A phenylalanine on a loop, flanked by hydrophobic side chains and bordered by acidic ones, marked the binding site on the target, a HicB family antitoxin of a type II toxin-antitoxin system from Pasteurellaceae. All structures and binding effects described here were computed rather than measured.

Target sequence: MRYYPLKVWQEDNVYLAILADEDNWFGITQADSLEQLAEMADDLLITAVEMKFEFNQPIPDPTEINENQPFARMSTLITAKVLLHNEMIKQRITKAELARKMDLKPQEVQRLLKPRCNTKIDTLSHAFQVLGKRLNLNLE

Starting minibinder, 69 residues: MSKEERARIFKNRRRLNVIVSKMFVELIKSGDYSEEDLEDLLSFIREYFPPGEARVLVRQVRKEYKKFR

Here is the predicted structure of the unmutated complex.
């Protein structure tokens, strides 16, 4: 799981949020309550991740989150997909090449690299393995 | 708020952000960096986003655009 810091403020009886790392992210959302804003901000982050996937851009690591700073949440599943996406960019591996290495149909690899699609952990482990990487899990 | 109303809000928000991202990428891919094409994107933002959001998003787009000129 990853946490991305936000900037949150209020205007005209609505709450607004952007991703705090303004050099790497753009986009904005708003909501009528802080509870709703938290959900909208999580969605803003994942939508921005989807755009970076589509444009073959690396997903930046989260920056420091200060005490009491709000943040958007990236699920563990989406975090694993982000790591896979960034590794493919680093190695210059296309989706077609990944599909061949995994012995999967192209549409299965397309779904694997869609942040909002559900994916089995063993499939992600296999993807990392064919790239020469080992997916390890730690509890903190 | 109903589940259907909530789903519609998220869908509309995603759609707007996707359109802005795609318009920005097409502007960069064109390579001519025309002020007219940039103003078309900014005009879209001002028309379809609430004023508070539009002001911030315009600033963000201008900042990103400078990186590619």
């Amino acid at each position: 799981m990853r946490y991305y810091p936000l900037k949150v403020w209020q205007e005209d009886n609505v709450y607004l949020a952007i991703l705090a790392d303004e050099d790497n992210w753009f986009g904005i959302t708003q909501a009528d309550s802080l509870e709703q804003l938290a959900e909208m901000a999580d969605d803003l982050l994942i939508t921005a991740v989807e755009m970076k996937f589509e444009f073959n851009q690396p997903i930046p690591d989260p920056t420091e989150i200060n005490e009491n700073q709000p943040f958007a949440r990236m699920s563990t599943l989406i975090t694993a997909k982000v790591l896979l996406h960034n590794e493919m960019i680093k190695q210059r591996i296309t989706k077609a090449e990944l599909a061949r290495k995994m012995d999967l149909k192209p549409q299965e690899v397309q779904r694997l690299l869609k942040p909002r699609c559900n994916t089995k952990i063993d499939t992600l482990s296999h993807a990392f393995q064919v790239l020469g990487k080992r997916l390890n899990l730690n509890l903190e | 708020m109903s589940k259907e109303e909530r789903a519609r809000i998220f869908k509309n928000r995603r759609r707007l952000n996707v359109i802005v991202s795609k318009m920005f990428v097409e502007l960069i891919k064109s390579g001519d960096y025309s002020e007219e094409d940039l103003e078309d994107l900014l005009s879209f933002i001002r028309e379809y986003f609430p004023p508070g959001e539009a002001r911030v998003l315009v600033r963000q787009v201008r900042k990103e655009y400078k990186k590619f000129r």

The binder faced the target with its first and third helices, which both touched that phenylalanine, Phe26. Each candidate was built on the working design, the best so far, and compared with it.

## Candidate 1: I9T+E53D

Binder Ile9 rested on target Met40, and binder Glu53 lay along target Ile28, Thr29 and Gln30. Introduced into the binder, I9T+E53D compromised the predicted affinity. Thr9 kept its contact, while Asp53 hydrogen-bonded to target Gln30 but left Thr29. The smaller side chains may have covered the surface less well.

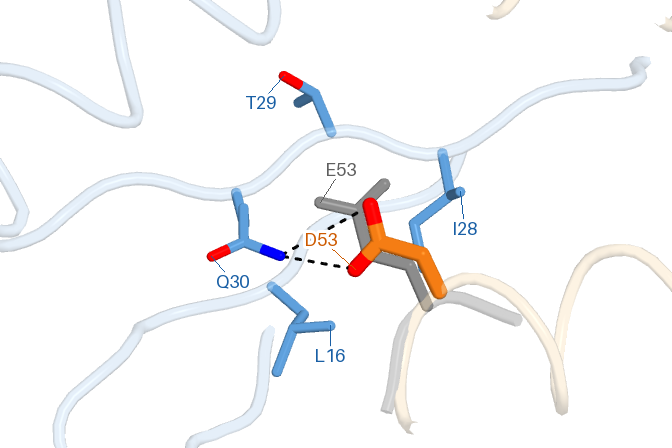
E53D, with the old side chain in gray, the new in orange, and target Leu16, Ile28, Thr29 and Gln30 in blue. Throughout, dashed lines are the polar contacts of just the one model drawn; the description keeps to bonds found in a majority of the models.

## Candidate 2: F10L+F68H

Binder Phe10, in the first helix, touched target Glu39, Met40 and Asp43; binder Phe68 had no steady partner. F10L+F68H was predicted to give stronger binding, and this became the working design. Leu10 retained target Met40 and Asp43, His68 stayed free, and binder Val20 and Lys22 gained hydrophobic contacts. Leucine perhaps let the helix settle better, although neither replacement was tested alone.

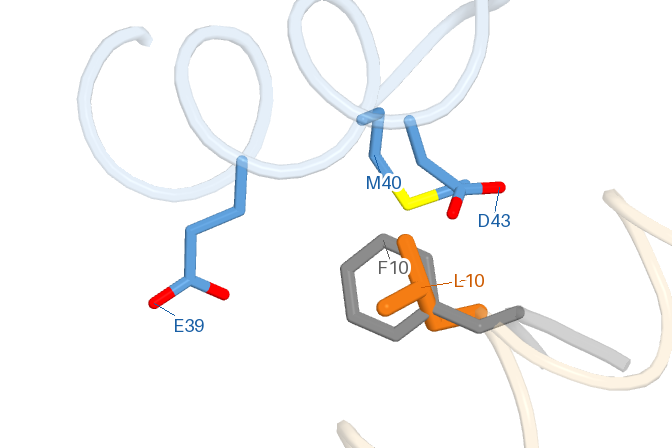
F10L beside target Glu39, Met40 and Asp43.

## Candidate 3: R8L+V18R

Binder Arg8 made no lasting contact, whereas Val18 sat against target Met51. The R8L+V18R change decreased the binder's predicted affinity. Arg18 still touched the methionine and Leu8 remained unengaged, so the contacts offered no clear explanation.

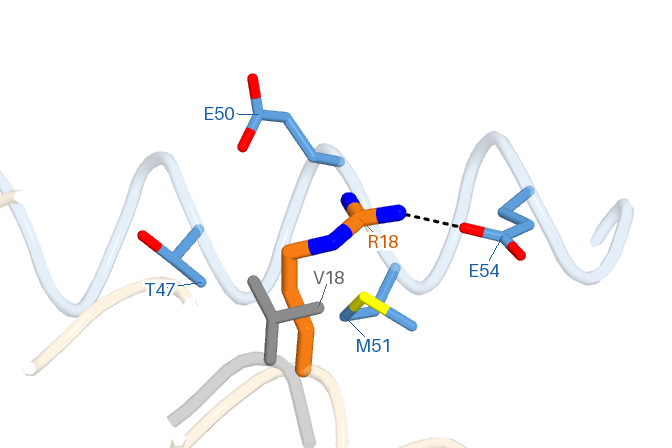
V18R near target Thr47, Glu50, Met51 and Glu54.

## Candidate 4: L10Y+L57H

Binder Leu10 met target Met40 and Asp43, and Leu57, in the third helix, covered target Phe26, Gly27 and Ile28. L10Y+L57H was a predicted impairment, and a large one. Tyr10 traded target Asp43 for a hydrogen bond to Glu39, while His57 kept only Ile28. A polar ring plausibly suited this hydrophobic loop poorly, though the bulkier tyrosine may also have contributed.

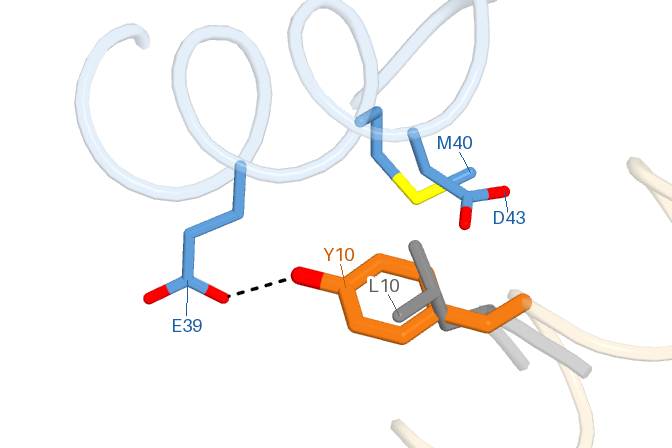
L10Y beside target Glu39, Met40 and Asp43.

## Candidate 5: F24E+L57I

Binder Phe24 and Leu57 both leaned on target Phe26. With F24E+L57I in place, the target was predicted to be engaged far worse than by the working design. Glu24 merely grazed target Gln57, Ile57 lost target Gly27, and the binder shifted. Exchanging an aromatic neighbor of Phe26 for a carboxylate seemed the likelier cause, but isoleucine's different branching could also have mattered.

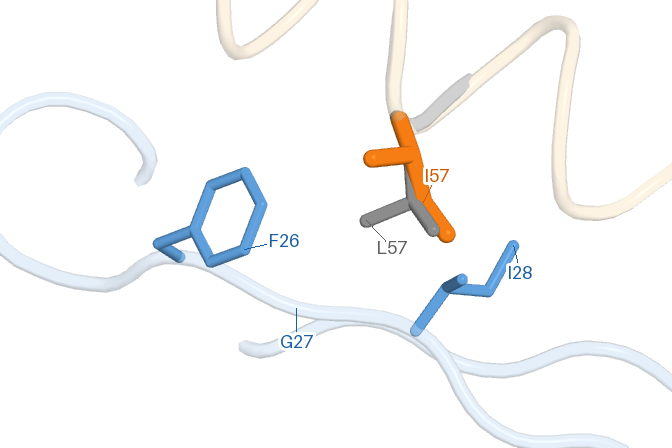
L57I against target Phe26, Gly27 and Ile28.

## Candidate 6: L10P+E53Q

Binder Leu10 rested on target Met40 and Asp43, and Glu53 on target Ile28 through Gln30. Once introduced, L10P+E53Q gave a severely compromised computed affinity. Pro10 made no steady contact, and Gln53 hydrogen-bonded to target Gln30 but lost Thr29. Proline lacks the amide hydrogen that a helical hydrogen bond requires, so it may have distorted the first helix.

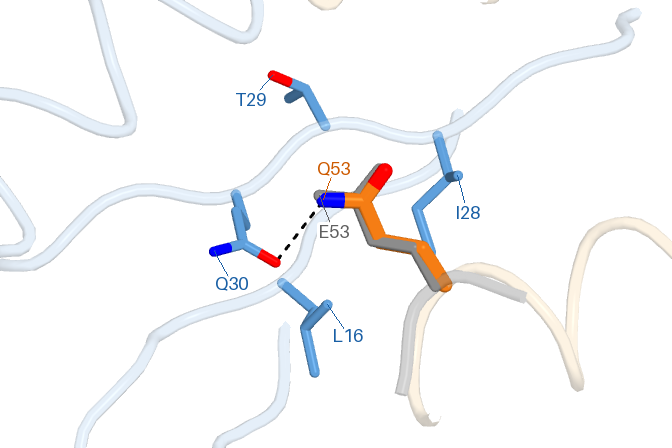
E53Q near target Leu16, Ile28, Thr29 and Gln30.

## Candidate 7: I9Q+K22Y

Binder Ile9 brushed target Gln36, while Lys22 lay across target Met51 and Phe55 and formed a salt bridge with Glu54. I9Q+K22Y left predicted binding neither stronger nor weaker, and was not kept. Gln9 was unengaged, and the binder shifted, with Tyr22 meeting target Phe26, Ala48 and Met51 and hydrogen-bonding to the Phe26 backbone. The new contacts apparently balanced those surrendered.

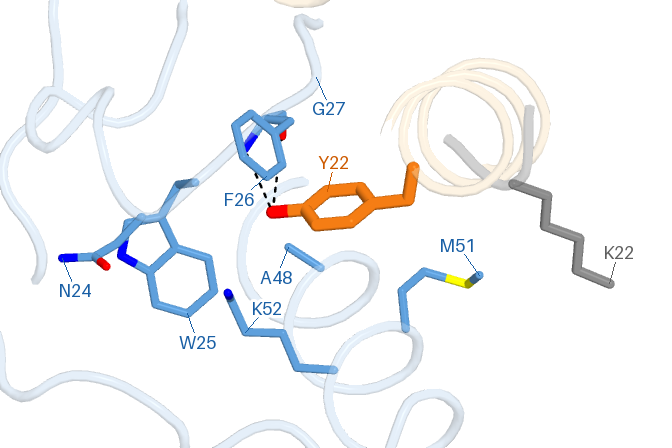
K22Y near target Phe26, Ala48 and Met51, with the old binder overlaid on the new pose.

## Candidate 8: P50Q+E53D

Pro50, in a binder loop, touched target Gln30, as did the nearby Glu53. The P50Q+E53D change sharply decreased the modelled affinity. Both new side chains hydrogen-bonded to target Gln30, but binder Lys22 and Phe24 lost their hydrophobic contacts. Surface hydrogen bonds compete with water and probably could not repay that loss.

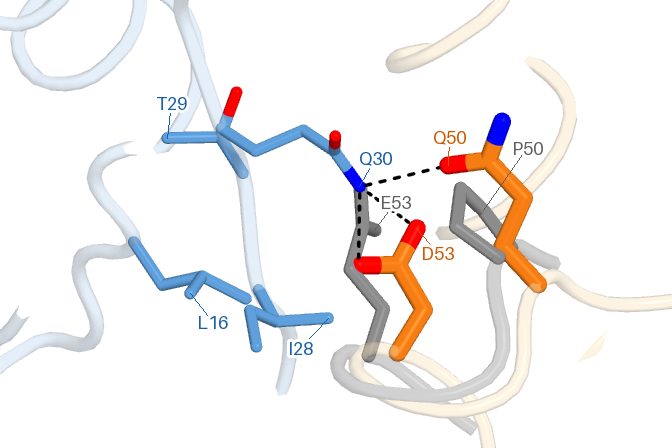
P50Q and E53D near target Ile28, Thr29 and Gln30.

## Candidate 9: K22E+R55K

Binder Lys22 and Arg55 formed salt bridges with target Glu54 and Glu11, respectively. In the prediction, K22E+R55K amounted to an impairment. Both bridges disappeared, and binder Glu22 only skimmed target Met51 and Phe55. The reversed charge was presumably repelled, while lysine at position 55 may have lacked arginine's reach.

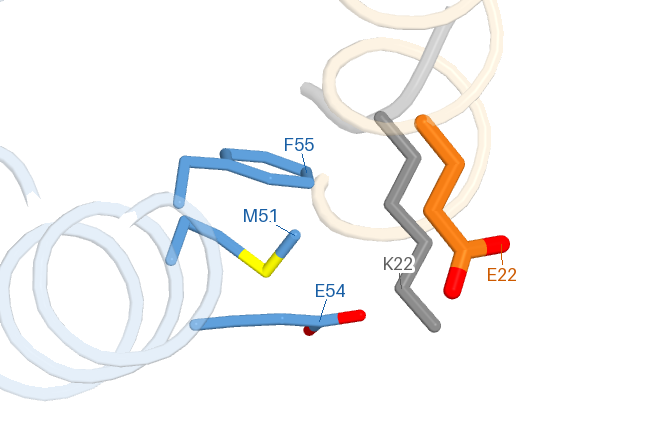
K22E beside target Met51, Glu54 and Phe55.

## Candidate 10: M1Y+S21V

Binder Met1 grazed target Gln36, and Ser21 touched target Met51. With M1Y+S21V in place, computed engagement was worse than with the working design. Tyr1 settled on target Gln36, and Val21 added target Phe26 and Phe55, but binder Phe24 lost Phe26. Valine may have displaced a useful contact, though the tyrosine's share was unknown.

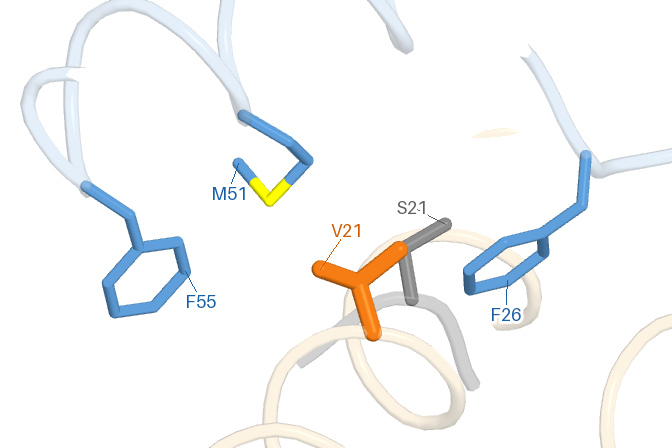
S21V among target Phe26, Met51 and Phe55.

## Candidate 11: E53Q+K63A

Binder Glu53 ran along target Ile28 through Gln30, and Lys63 paired with target Asp23. Introducing E53Q+K63A greatly compromised the expected affinity. Gln53 again hydrogen-bonded to target Gln30, while Ala63 could not maintain the salt bridge. Losing either charge could have been responsible.

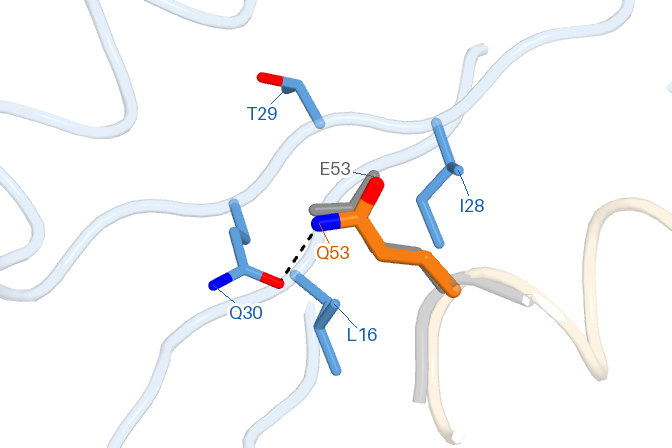
E53Q alongside target Leu16, Ile28, Thr29 and Gln30.

## Candidate 12: M1S+Y48R

Binder Met1 scarcely reached target Gln36, and Tyr48, in the second helix, had no steady target contact. The predicted effect of M1S+Y48R was stronger binding, and both replacements entered the working design. Neither new residue held the target, so the contacts did not explain the gain. Added positive charge may have suited the acidic target.

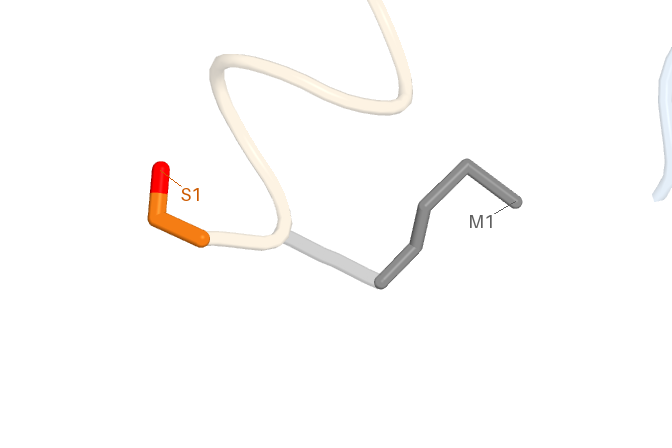
M1S, with the old binder overlaid on the new pose and no target residue close enough to draw.

## Candidate 13: L10P+F49W

Binder Leu10 lay against target Met40 and Asp43, while Phe49, in a binder loop, had no lasting partner. The L10P+F49W change greatly decreased the predicted affinity. Pro10 only brushed target Met40, and Trp49 hardly reached target Ile28. Binder Arg13 lost its hydrogen bond to the Ile28 backbone, again suggesting a disturbed first helix.

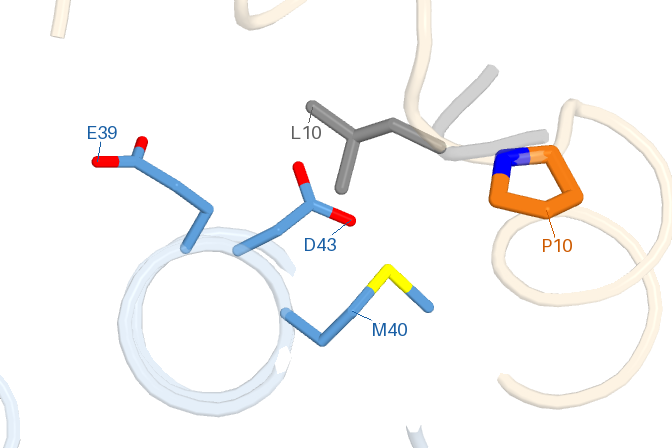
L10P beside target Glu39, Met40 and Asp43.

## Candidate 14: R6K+K29Q

Binder Arg6 and Lys29 made glancing contact with target Glu39 and Gln57, respectively. R6K+K29Q was predicted to be a wash, and the working design stood. Lys6 was unengaged, while Gln29 touched target Phe55 and hydrogen-bonded to its backbone. These peripheral changes seemingly mattered little or cancelled out.

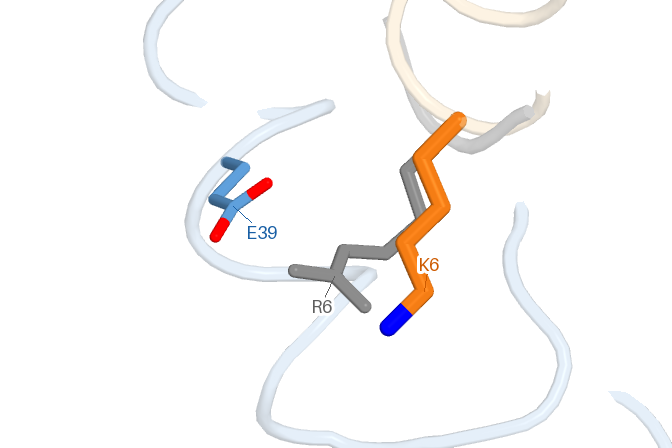
R6K near target Glu39.

## Candidate 15: N17L+S21V

Binder Asn17 skimmed target Ile28, Leu44 and Thr47, and Ser21 now touched target Phe26 and Met51. With N17L+S21V in place, the target was predicted to be engaged about as well as by the working design, which was retained. Leu17 met target Phe26 and Gly27, and Val21 added Phe55. Binder Phe24 again lost its contact, suggesting that packing was redistributed rather than improved.

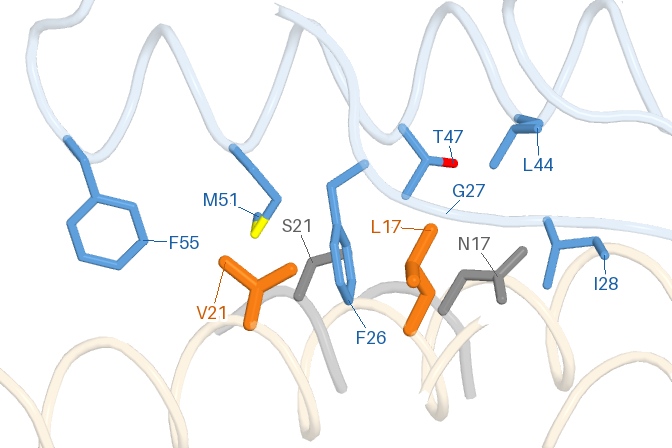
N17L and S21V near target Phe26, Gly27, Met51 and Phe55.

## Candidate 16: L10P+V18R

Binder Leu10 contacted target Met40 and Asp43, and Val18 contacted target Met51. Brought into the binder, L10P+V18R gave a much lower computed affinity. Arg18 gained a salt bridge to target Glu50 but approached the like charge of target Arg116, and Pro10 lost its partners. Both replacements had appeared in earlier candidates with predicted losses, so both may have contributed.

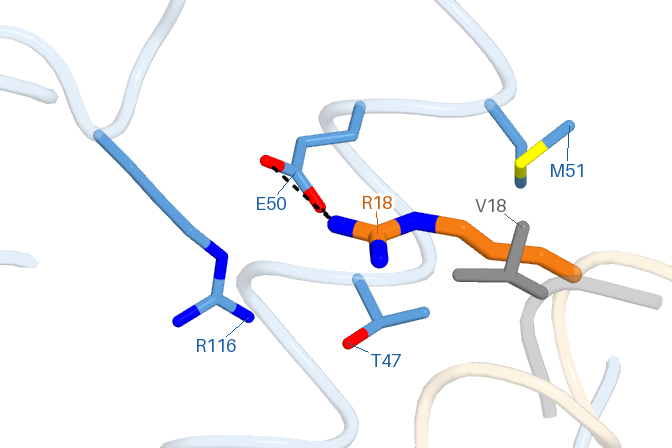
V18R near target Thr47, Glu50, Met51 and Arg116.

## Candidate 17: R8L+L10P

Binder Arg8 had no steady partner, while Leu10 rested on target Met40 and Asp43. R8L+L10P was predicted to give far weaker binding. Neither new residue engaged the target, and binder Arg13 lost its hydrogen bond to target Ile28, as in every candidate with Pro10. That recurrence pointed to proline, although it was never tested alone.

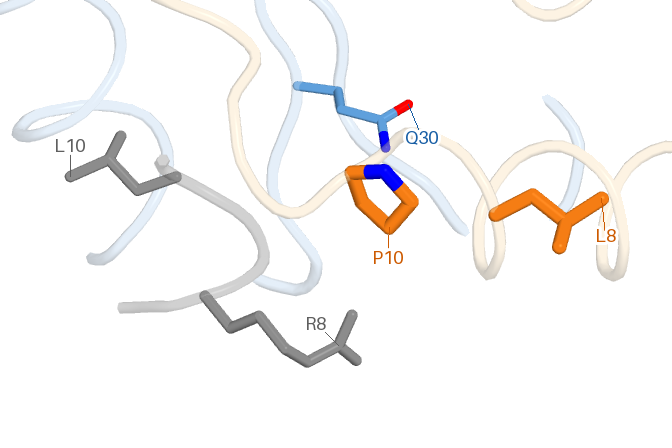
R8L and L10P with target Gln30, the old binder overlaid on the new pose.

## The resulting design

Candidate 12 was the best overall. It carried M1S+F10L+Y48R+F68H and was predicted to bind far better than the starting design, with a confidently modelled interface.

Final sequence: SSKEERARILKNRRRLNVIVSKMFVELIKSGDYSEEDLEDLLSFIRERFPPGEARVLVRQVRKEYKKHR

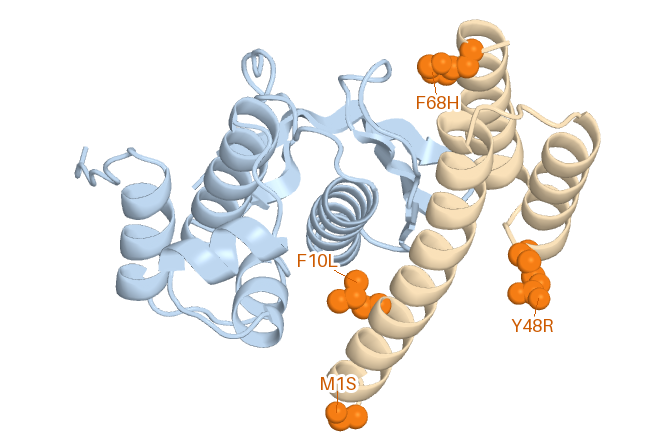
The final complex, with the target in pale blue, the binder in pale orange and side chains differing from the start as orange spheres.

The predictions favored a hydrophobic center. Binder Val20, Phe24, Leu57 and Val61 surrounded target Phe26, binder Val56 covered target Trp9 and Ile28, and binder Val18 and Val25 met target Met51 and Phe55. Binder Arg13 and Gln60 hydrogen-bonded to the backbone of the target's Phe26 loop. The best candidates had leucine at position 10, against target Met40, and glutamate at 53, where neither aspartate nor glutamine appeared without a predicted loss.

Around that center, the predictions favored long, positive side chains: binder Arg14, Lys22, Arg55 and Arg59 paired with target Asp43, Glu54, Glu11 and Glu22, respectively, and binder Lys63 and Lys67 with target Asp23. As far as paired replacements could show, they disfavored proline within the first helix, polar residues at 24 or 57, arginine at 18, and giving up salt bridges without compensating contacts.